Side-chain substitutions in a minibinder against a RiboL-PSP-HEPN domain-containing protein

The target was a RiboL-PSP-HEPN domain-containing protein from Gammaproteobacteria.

Target sequence: MNSNPLPQMLLVYKVTRDSFRIAERAIQTKDPKAMQRLLQRTVVENQNITDAKSMIQKSIKESDTLFVLNMWATFERFLRDDLQMRGRLLLGNQPPALGHSIYKHFEKEVEFWKPVEILDFLKDSLFQSQTALIGQAKQILAYRDWVAHGKNPKNPPSTDMKPLAAYNTLNKIVETLLCYPPSSALK

Starting binder sequence: GETPEERRRRKKVELYALAFALALAAAQAEDYAEEHGDPEKALRMYERERDDILRRVDRVLRD

The two are predicted to dock like this:
Amino acid sequence: MNSNPLPQMLLVYKVTRDSFRIAERAIQTKDPKAMQRLLQRTVVENQNITDAKSMIQKSIKESDTLFVLNMWATFERFLRDDLQMRGRLLLGNQPPALGHSIYKHFEKEVEFWKPVEILDFLKDSLFQSQTALIGQAKQILAYRDWVAHGKNPKNPPSTDMKPLAAYNTLNKIVETLLCYPPSSALK
Amino acid sequence: GETPEERRRRKKVELYALAFALALAAAQAEDYAEEHGDPEKALRMYERERDDILRRVDRVLRD
């Protein structure tokens, strides 16, 4: 059975954000000798405070974007792996020959489903009472697609993408799936 | 709008989801009957889910 891969990614992201906080504090220190020691051998070593702060803020923004993209990729792999395992439940459909045929086609196709098709499958099966959660995941997918296709300014995502909100949405979906035990038919 | 191929893909995914939901309903009913020793209630639970799923299948096929 799969485990939830997202909490470790969140921990790594939080450590990264803490590193940026430390860098911001270093460029604002009042002691020039301390500042020189903290910033030596860094890209910002010889930048004025305004430019150094701008460089750090741009890096924070890119780090937030990369976190959401990497988290989505990990989430999508988890979904495909989970559906491969759960798809064996289709073998339980009657008569047995029909169940077998449905499962064999599903097994072949799920790896080639578009991400939105995976989300629609979940909405129509396991998440029928939680369609808003699937809708939120679709907004994260739209953001991922927008970033992957060059951040076209004519077609920005409809919502501001907040990394922790994105994490909470995807993590809730993963935890919901993990709370669904494998059926007794899979034993 | 939606091309005939896109419509076919959408319907297929939805039908997979409904087939999965039906198998899940059956498995959950079986687990309930075993855990609580109440096969009649388990059957009623399954039949409620099955009937809902079949209505949804009918809507997909009409679309």
């Amino acid at each position: 059975m799969n485990s939830n891969p997202l909490p470790q990614m969140l921990l790594v992201y939080k450590v990264t954000r803490d590193s940026f906080r430390i860098a911001e504090r270093a460029i604002q220190t009042k002691d020039p000798k301390a500042m020189q020691r903290l910033l030596q051998r860094t890209v910002v070593e010889n930048q004025n405070i305004t430019d150094a702060k701008s460089m750090i803020q741009k890096s924070i923004k890119e780090s937030d974007t990369l976190f959401v993209l990497n988290m989505w990729a990990t989430f999508e792999r988890f979904l495909r792996d989970d559906l491969q395992m759960r798809g064996r439940l289709l073998l339980g459909n009657q008569p047995p020959a029909l169940g077998h045929s449905i499962y064999k086609h599903f097994e072949k196709e799920v790896e080639f489903w578009k991400p939105v098709e995976i989300l629609d499958f979940l909405k129509d099966s396991l998440f029928q009472s939680q369609t808003a959660l699937i809708g939120q995941a679709k907004q994260i997918l739209a953001y991922r697609d927008w970033v992957a296709h060059g951040k076209n300014p004519k077609n920005p995502p409809s919502t501001d993408m907040k990394p922790l909100a994105a994490y909470n949405t995807l993590n809730k979906i993963v935890e919901t799936l993990l709370c669904y035990p494998p059926s007794s038919a899979l034993k | 709008g939606e091309t005939p191929e896109e419509r076919r893909r959408r319907k297929k995914v939805e039908l997979y989801a409904l087939a999965f939901a039906l198998a899940l309903a059956a498995a959950q009913a079986e687990d309930y009957a075993e855990e609580h020793g109440d096969p009649e209630k388990a059957l009623r639970m399954y039949e409620r889910e099955r009937d809902d799923i079949l209505r949804r299948v009918d809507r997909v096929l009409r679309d």

All structures and effects on binding described here were predicted by computation, and none was measured in a laboratory.

The first round changed the binder from V to I at position 13 and from E to R at position 30. By the model, it was about as likely to bind as before. I13, on the binder's first helix, lay against the target's W113, E117 and F121 just as V13 had, suggesting that either branched hydrophobic side chain suited this patch. Position 30 made no stable contact with either charge. The starting sequence remained the working design.

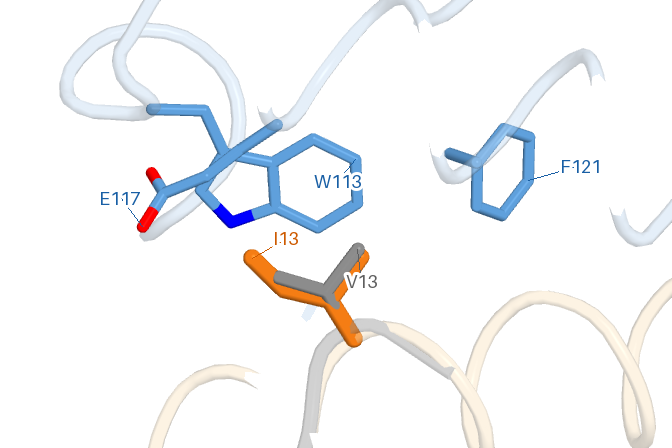
V to I at position 13 beside target W113, E117 and F121, with the old side chain gray, the new one orange and target residues blue. Only one of the repeated predictions is pictured each time, with dashes for its possible hydrogen bonds; some don't hold up in repeat predictions, and the text doesn't count them.

The second round combined Y to K at position 16 with A to S at position 27, and the model judged the variant far less likely to bind. Y16 had rested against the target's I102, H105, F106, E109, W113 and F121 and hydrogen bonded to E109, whereas A27 only grazed the target. No reliable pose emerged. Exchanging a ring for a charged chain in this largely hydrophobic site was the probable cause, though it was not tested alone.

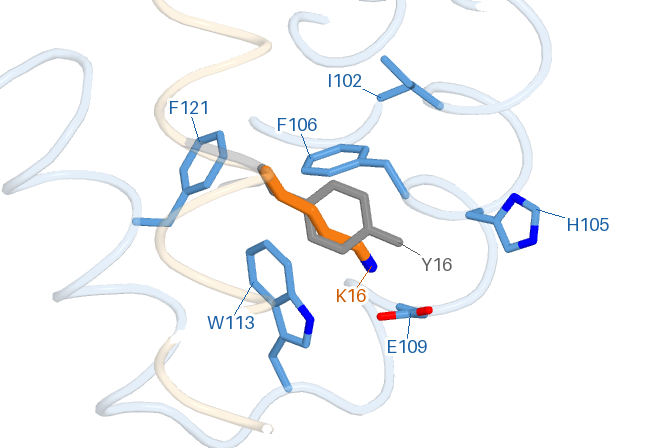
Y to K at position 16, overlaid on the earlier pose, among target I102, H105, F106, E109, W113 and F121.

With A to F at position 23 and Q to V at position 28, predicted binding again became far less likely. The small A23 had sat against the target's L89, while Q28 merely brushed its Y180. The variant could not be placed with confidence, perhaps because a phenyl ring needed more room than position 23 offered.

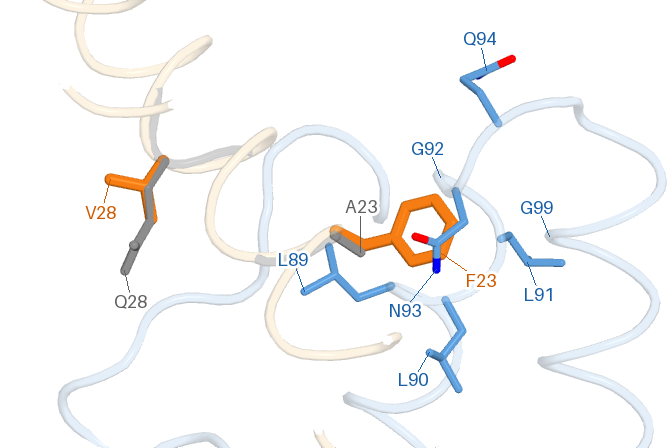
A to F at position 23 and Q to V at position 28, overlaid on the earlier pose, near target L89, L90 and N93.

Round four introduced D to S at position 31 and D to E at position 52, leaving the modelled likelihood of binding essentially unchanged. Neither D31 nor S31 engaged the target consistently. On the second helix, D52 had only skimmed the target's Q128, and E52 found no steady partner. Both positions appeared peripheral, and neither substitution was kept.

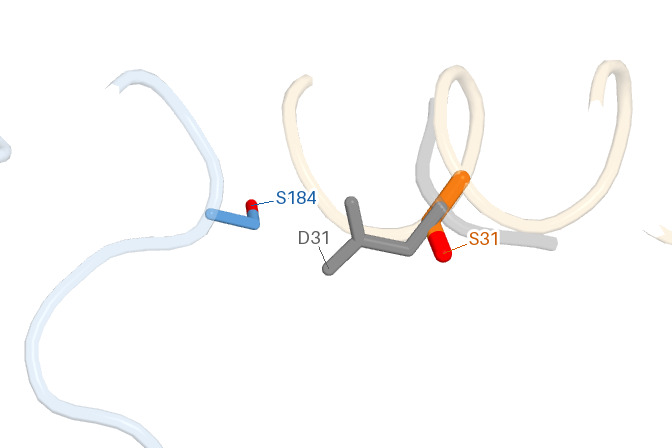
D to S at position 31, shown with target S184.

Substituting K to F at position 12 and L to A at position 18 made the binder far less likely to bind, by the model. K12 had formed a salt bridge with the target's E109, which phenylalanine could not supply, and L18 had only marginal contact with its D124. No dependable pose was found. The missing charge offered one explanation, although losing the leucine might also have weakened the binder's own packing.

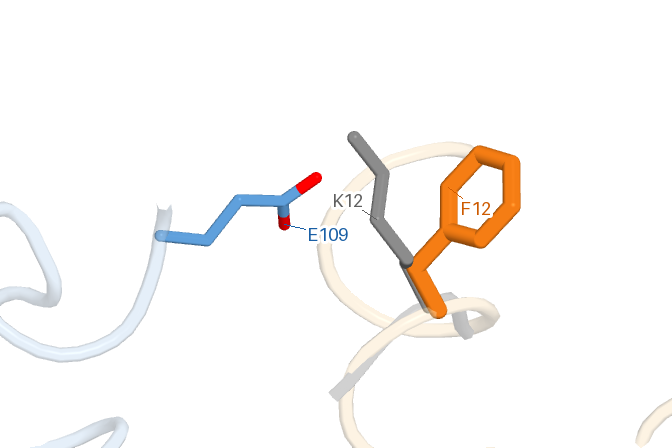
K to F at position 12, overlaid on the earlier pose, beside target E109.

Round six paired E to K at position 14 with R to Q at position 50. The model found this variant more likely to bind. E14 had placed a negative charge close to the target's acidic D124, and K14 turned that unfavorable pairing into a salt bridge. Position 50 had no regular target contact before or after, so the charge reversal was the more plausible source of the gain. Both substitutions entered the working design.

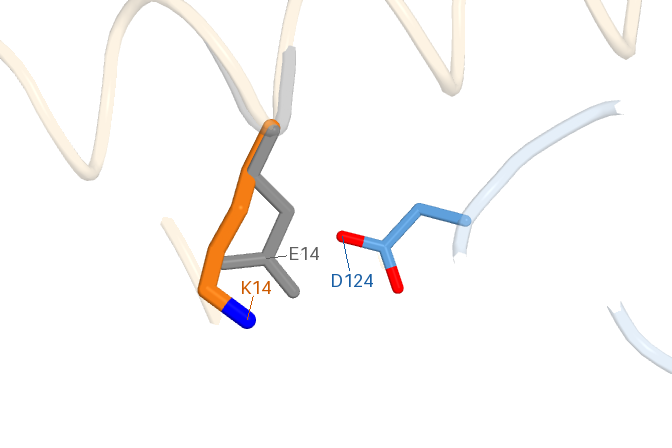
E to K at position 14, beside target D124.

Next came F to Y at position 20 and A to L at position 21, which together made binding more likely in the model. Y20 retained the contacts of F20 with the target's R86, L89, F121 and L126, though not with L90. A21 had scarcely reached the target's D124, S125 and Q128, whereas the longer L21 settled against S125. Leucine may have filled spare space, and tyrosine's hydroxyl may have suited a site bordered by arginine, but their contributions could not be separated. Both were carried forward.

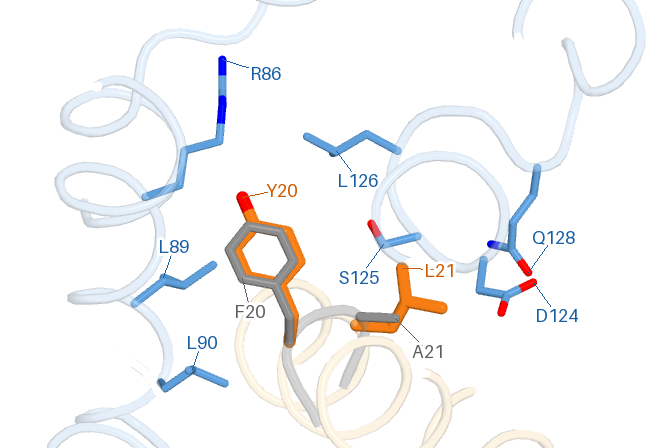
F to Y at position 20 and A to L at position 21, with target R86, L89, L90, D124, S125, L126 and Q128.

In round eight, Y to L at position 16 and A to V at position 23 gave a binder predicted to be far less likely to bind. L16 kept only the target's H105 and W113, giving up I102, F106, F121 and the hydrogen bond to E109. V23 reached beyond L89 to the target's G92 and N93. The binder also lost its K12 salt bridge and the contacts of A19 with target N93 and I102, although R56 gained a hydrogen bond to the backbone of target D124. Leucine probably underfilled the tyrosine's site, and valine may have nudged the helix aside.

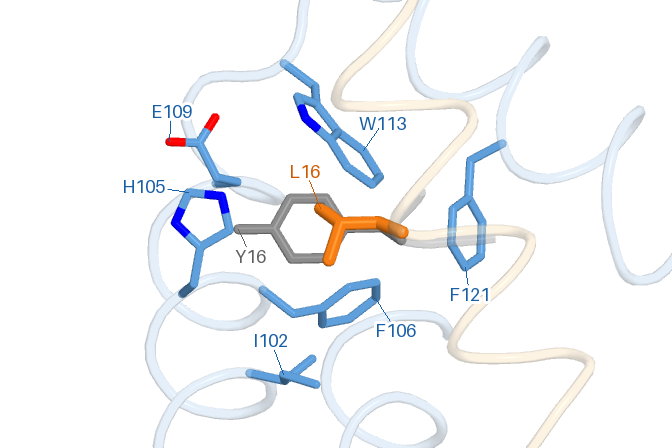
Y to L at position 16, among target I102, H105, F106, E109, W113 and F121.

The model rated the next variant, K to H at position 12 with V to E at position 13, far less likely to bind, and gave it no trustworthy pose. Histidine, shorter and mostly uncharged, was a poor candidate to preserve the K12 salt bridge to target E109. V13 had lain against the target's W113, E117, D120 and F121, so glutamate would have brought a negative charge among aromatic and acidic neighbors. Either change could have been responsible.

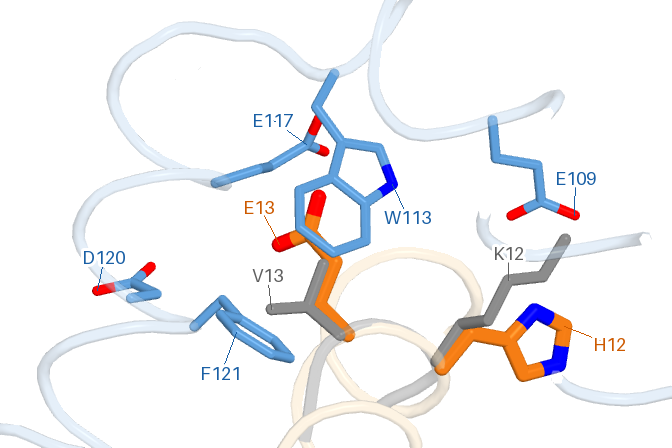
V to E at position 13 and K to H at position 12, overlaid on the earlier pose, with target E109, W113, E117, D120 and F121.

Round ten tried L to T at position 21 and A to L at position 23. Binding was predicted to be much less likely, and the binder's placement was uncertain. The shorter threonine may have surrendered the packing of L21 on target S125, while leucine may have crowded the spot where A23 met target L89.

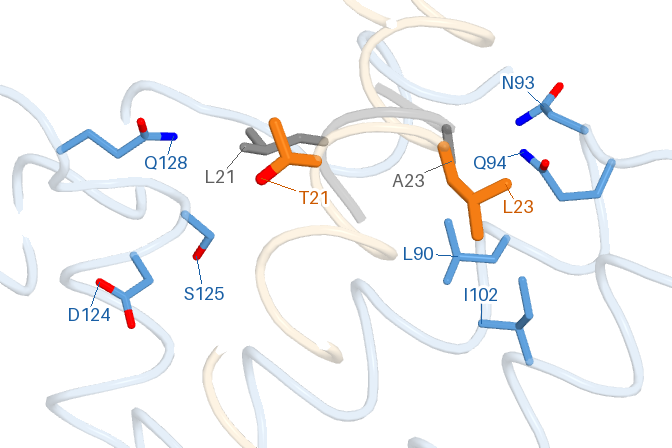
A to L at position 23 and L to T at position 21, near target L90, N93, D124 and S125.

After L to P at position 22 and R to Y at position 56, the design was far less likely to bind, by the model, and had no credible pose. L22 had made only glancing contact with the target's N93, but proline lacks the backbone hydrogen that a helix needs and could have distorted the main binding helix. The second substitution removed the arginine that hydrogen bonded from the other helix to target Q128.

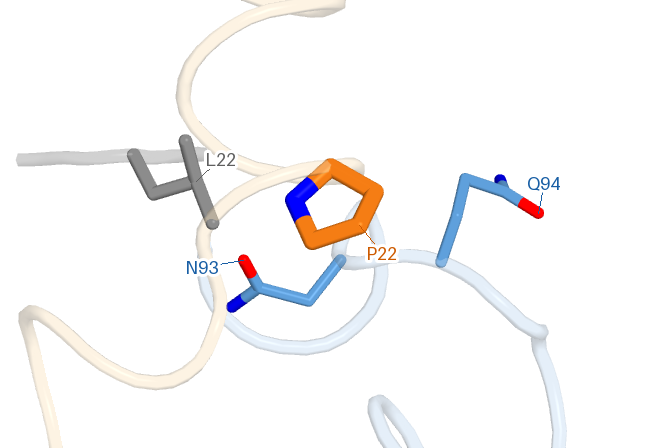
L to P at position 22, overlaid on the earlier pose, near target N93 and Q94.

Round twelve made the substitutions L to Q at position 21 and E to M at position 30, and the modelled chance of binding fell sharply. Q21 still lay against the target's S125 and added a hydrogen bond to the backbone of its D124, while the binder's R56 lost its bond to target Q128. Position 30 remained uninvolved. These modest shifts did not readily explain so large a fall, though a preference for a nonpolar residue at position 21 would fit it.

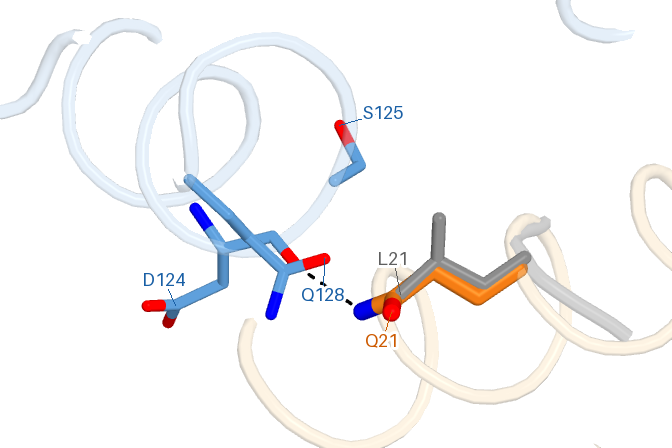
L to Q at position 21, with target D124, S125 and Q128.

A to F at position 23, this time with R to K at position 56, left the binder far less likely to bind in the prediction. No pose could be assigned confidently. Lysine kept the charge of R56 but may not have reproduced its hydrogen bond to target Q128. Since phenylalanine had now fared badly alongside different substitutions, crowding near target L89 was the stronger suspicion.

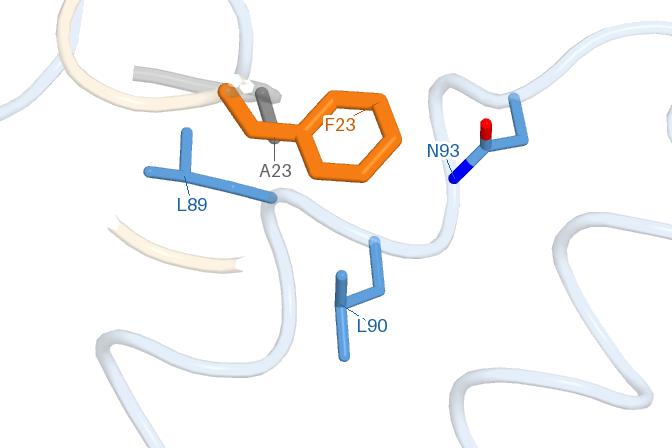
A to F at position 23, near target L89, L90 and N93.

Round fourteen brought together K to H at position 12 and A to L at position 23. By the model, this combination too was far less likely to bind, with no well-defined pose. It put at risk both the salt bridge to target E109 and the close fit against target L89, so the cost could not be assigned to either.

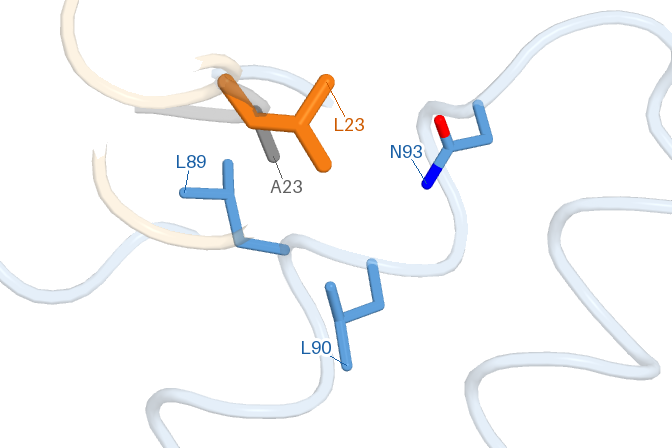
A to L at position 23, near target L89, L90 and N93.

Y to W at position 16 and A to N at position 17 produced a steep drop in the predicted likelihood of binding. W16 kept most of the tyrosine's neighbors and reached target L90, but lost F121 and the hydrogen bond to E109. N17 stayed against the target's F121 and D124, as A17 had, and added a hydrogen bond to its S125. New contacts appeared at binder R9, A23 and D31, while V13 left target D120 and A19 left target N93 and I102. The larger side chains seemed to have shifted the helix, at a cost that the added contacts did not repay.

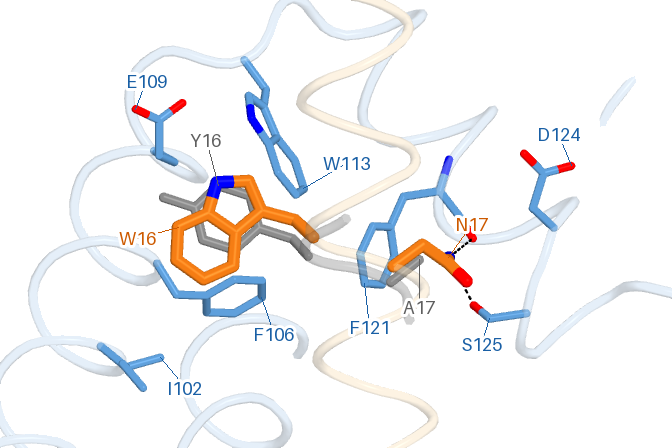
Y to W at position 16 and A to N at position 17, with target I102, F106, E109, W113, F121, D124 and S125.

Round sixteen changed V to Q at position 13 and A to E at position 17, yielding a variant that the model considered much less likely to bind and could not position reliably. V13 and A17 had both offered small nonpolar surfaces to the target's F121. Their replacements were longer and polar, and E17 would probably also have been repelled by target D124.

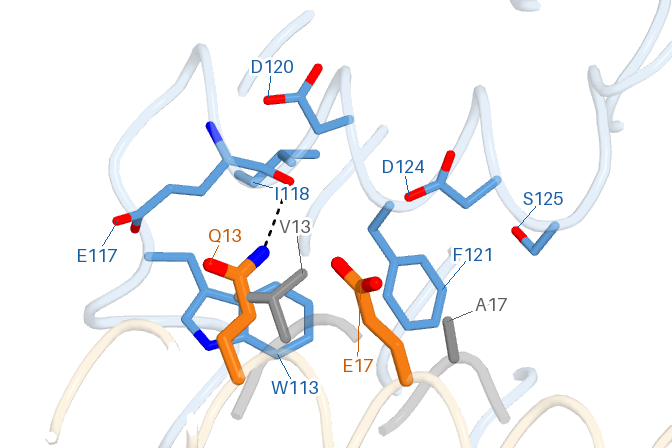
V to Q at position 13 and A to E at position 17, near target W113, E117, F121 and D124.

With K to D at position 14 and A to Q at position 19, binding was computed to be far less likely, and no convincing pose remained. Aspartate would have replaced the salt bridge to target D124 with like charges. A19 had nestled against target I102 and made a backbone hydrogen bond with target N93, a close approach that glutamine may have obstructed.

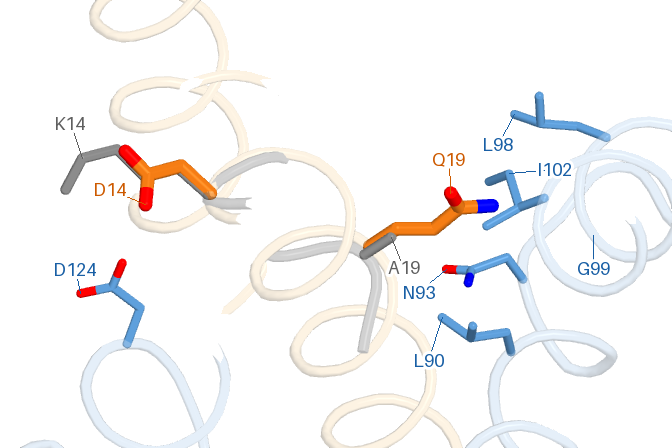
A to Q at position 19 and K to D at position 14, overlaid on the earlier pose, near target N93, I102 and D124.

Round eighteen combined Y to G at position 20 with D to N at position 31. The variant was far less likely to bind, by the model, and its pose was unresolved. Glycine removed the ring that had covered the target's R86, L89, F121 and L126, and it also tends to loosen helices. Because D31 had no lasting contact and had tolerated serine, glycine was the likelier cause.

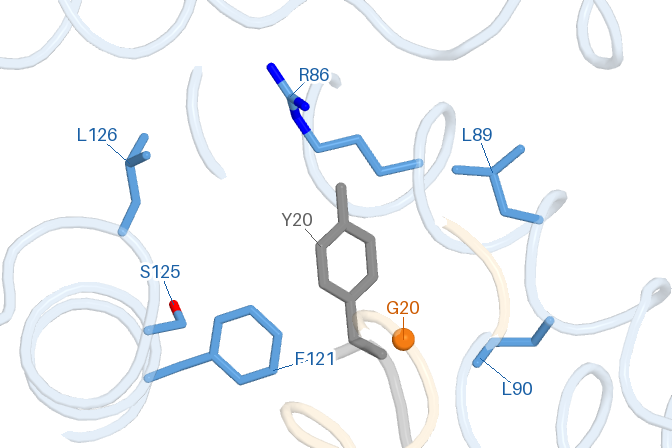
Y to G at position 20, with target R86, L89, L90, F121, S125 and L126.

The best design overall was that of round seven, carrying K14, Y20, L21 and Q50. It had a confidently predicted interface and was, by the model, far more likely to bind than the starting design.

Final binder sequence: GETPEERRRRKKVKLYALAYLLALAAAQAEDYAEEHGDPEKALRMYEREQDDILRRVDRVLRD

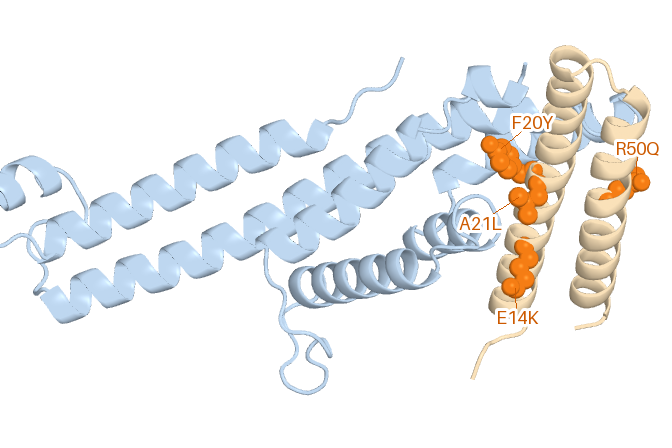
The final complex, with the target pale blue, the binder pale orange and the side chains that differ from the start as orange spheres.

Although substitutions were always tested in pairs, the predictions favored a consistent arrangement along the first helix. Aromatic residues carried the interface: tyrosine at position 16, filling the site around target F106 and W113 and bonding to E109, and tyrosine or phenylalanine at position 20, against target L89, F121 and L126. Around them, the model favored valine or isoleucine at position 13, leucine at position 21, and alanine at the close approaches of positions 17, 19 and 23. Lysines at positions 12 and 14 complemented the target's E109 and D124, while the retained binder residues R9, L24 and R56 met its E117, L89 and Q128, respectively.

The predictions argued against acidic residues facing target E117 or D124, polar replacements at positions 13 and 21, extra bulk at the alanine positions, replacement of Y16, and proline or glycine within the binding helix. An added hydrogen bond did not by itself make predicted binding more likely, and the modelled preference was for matched charges around closely fitted nonpolar surfaces.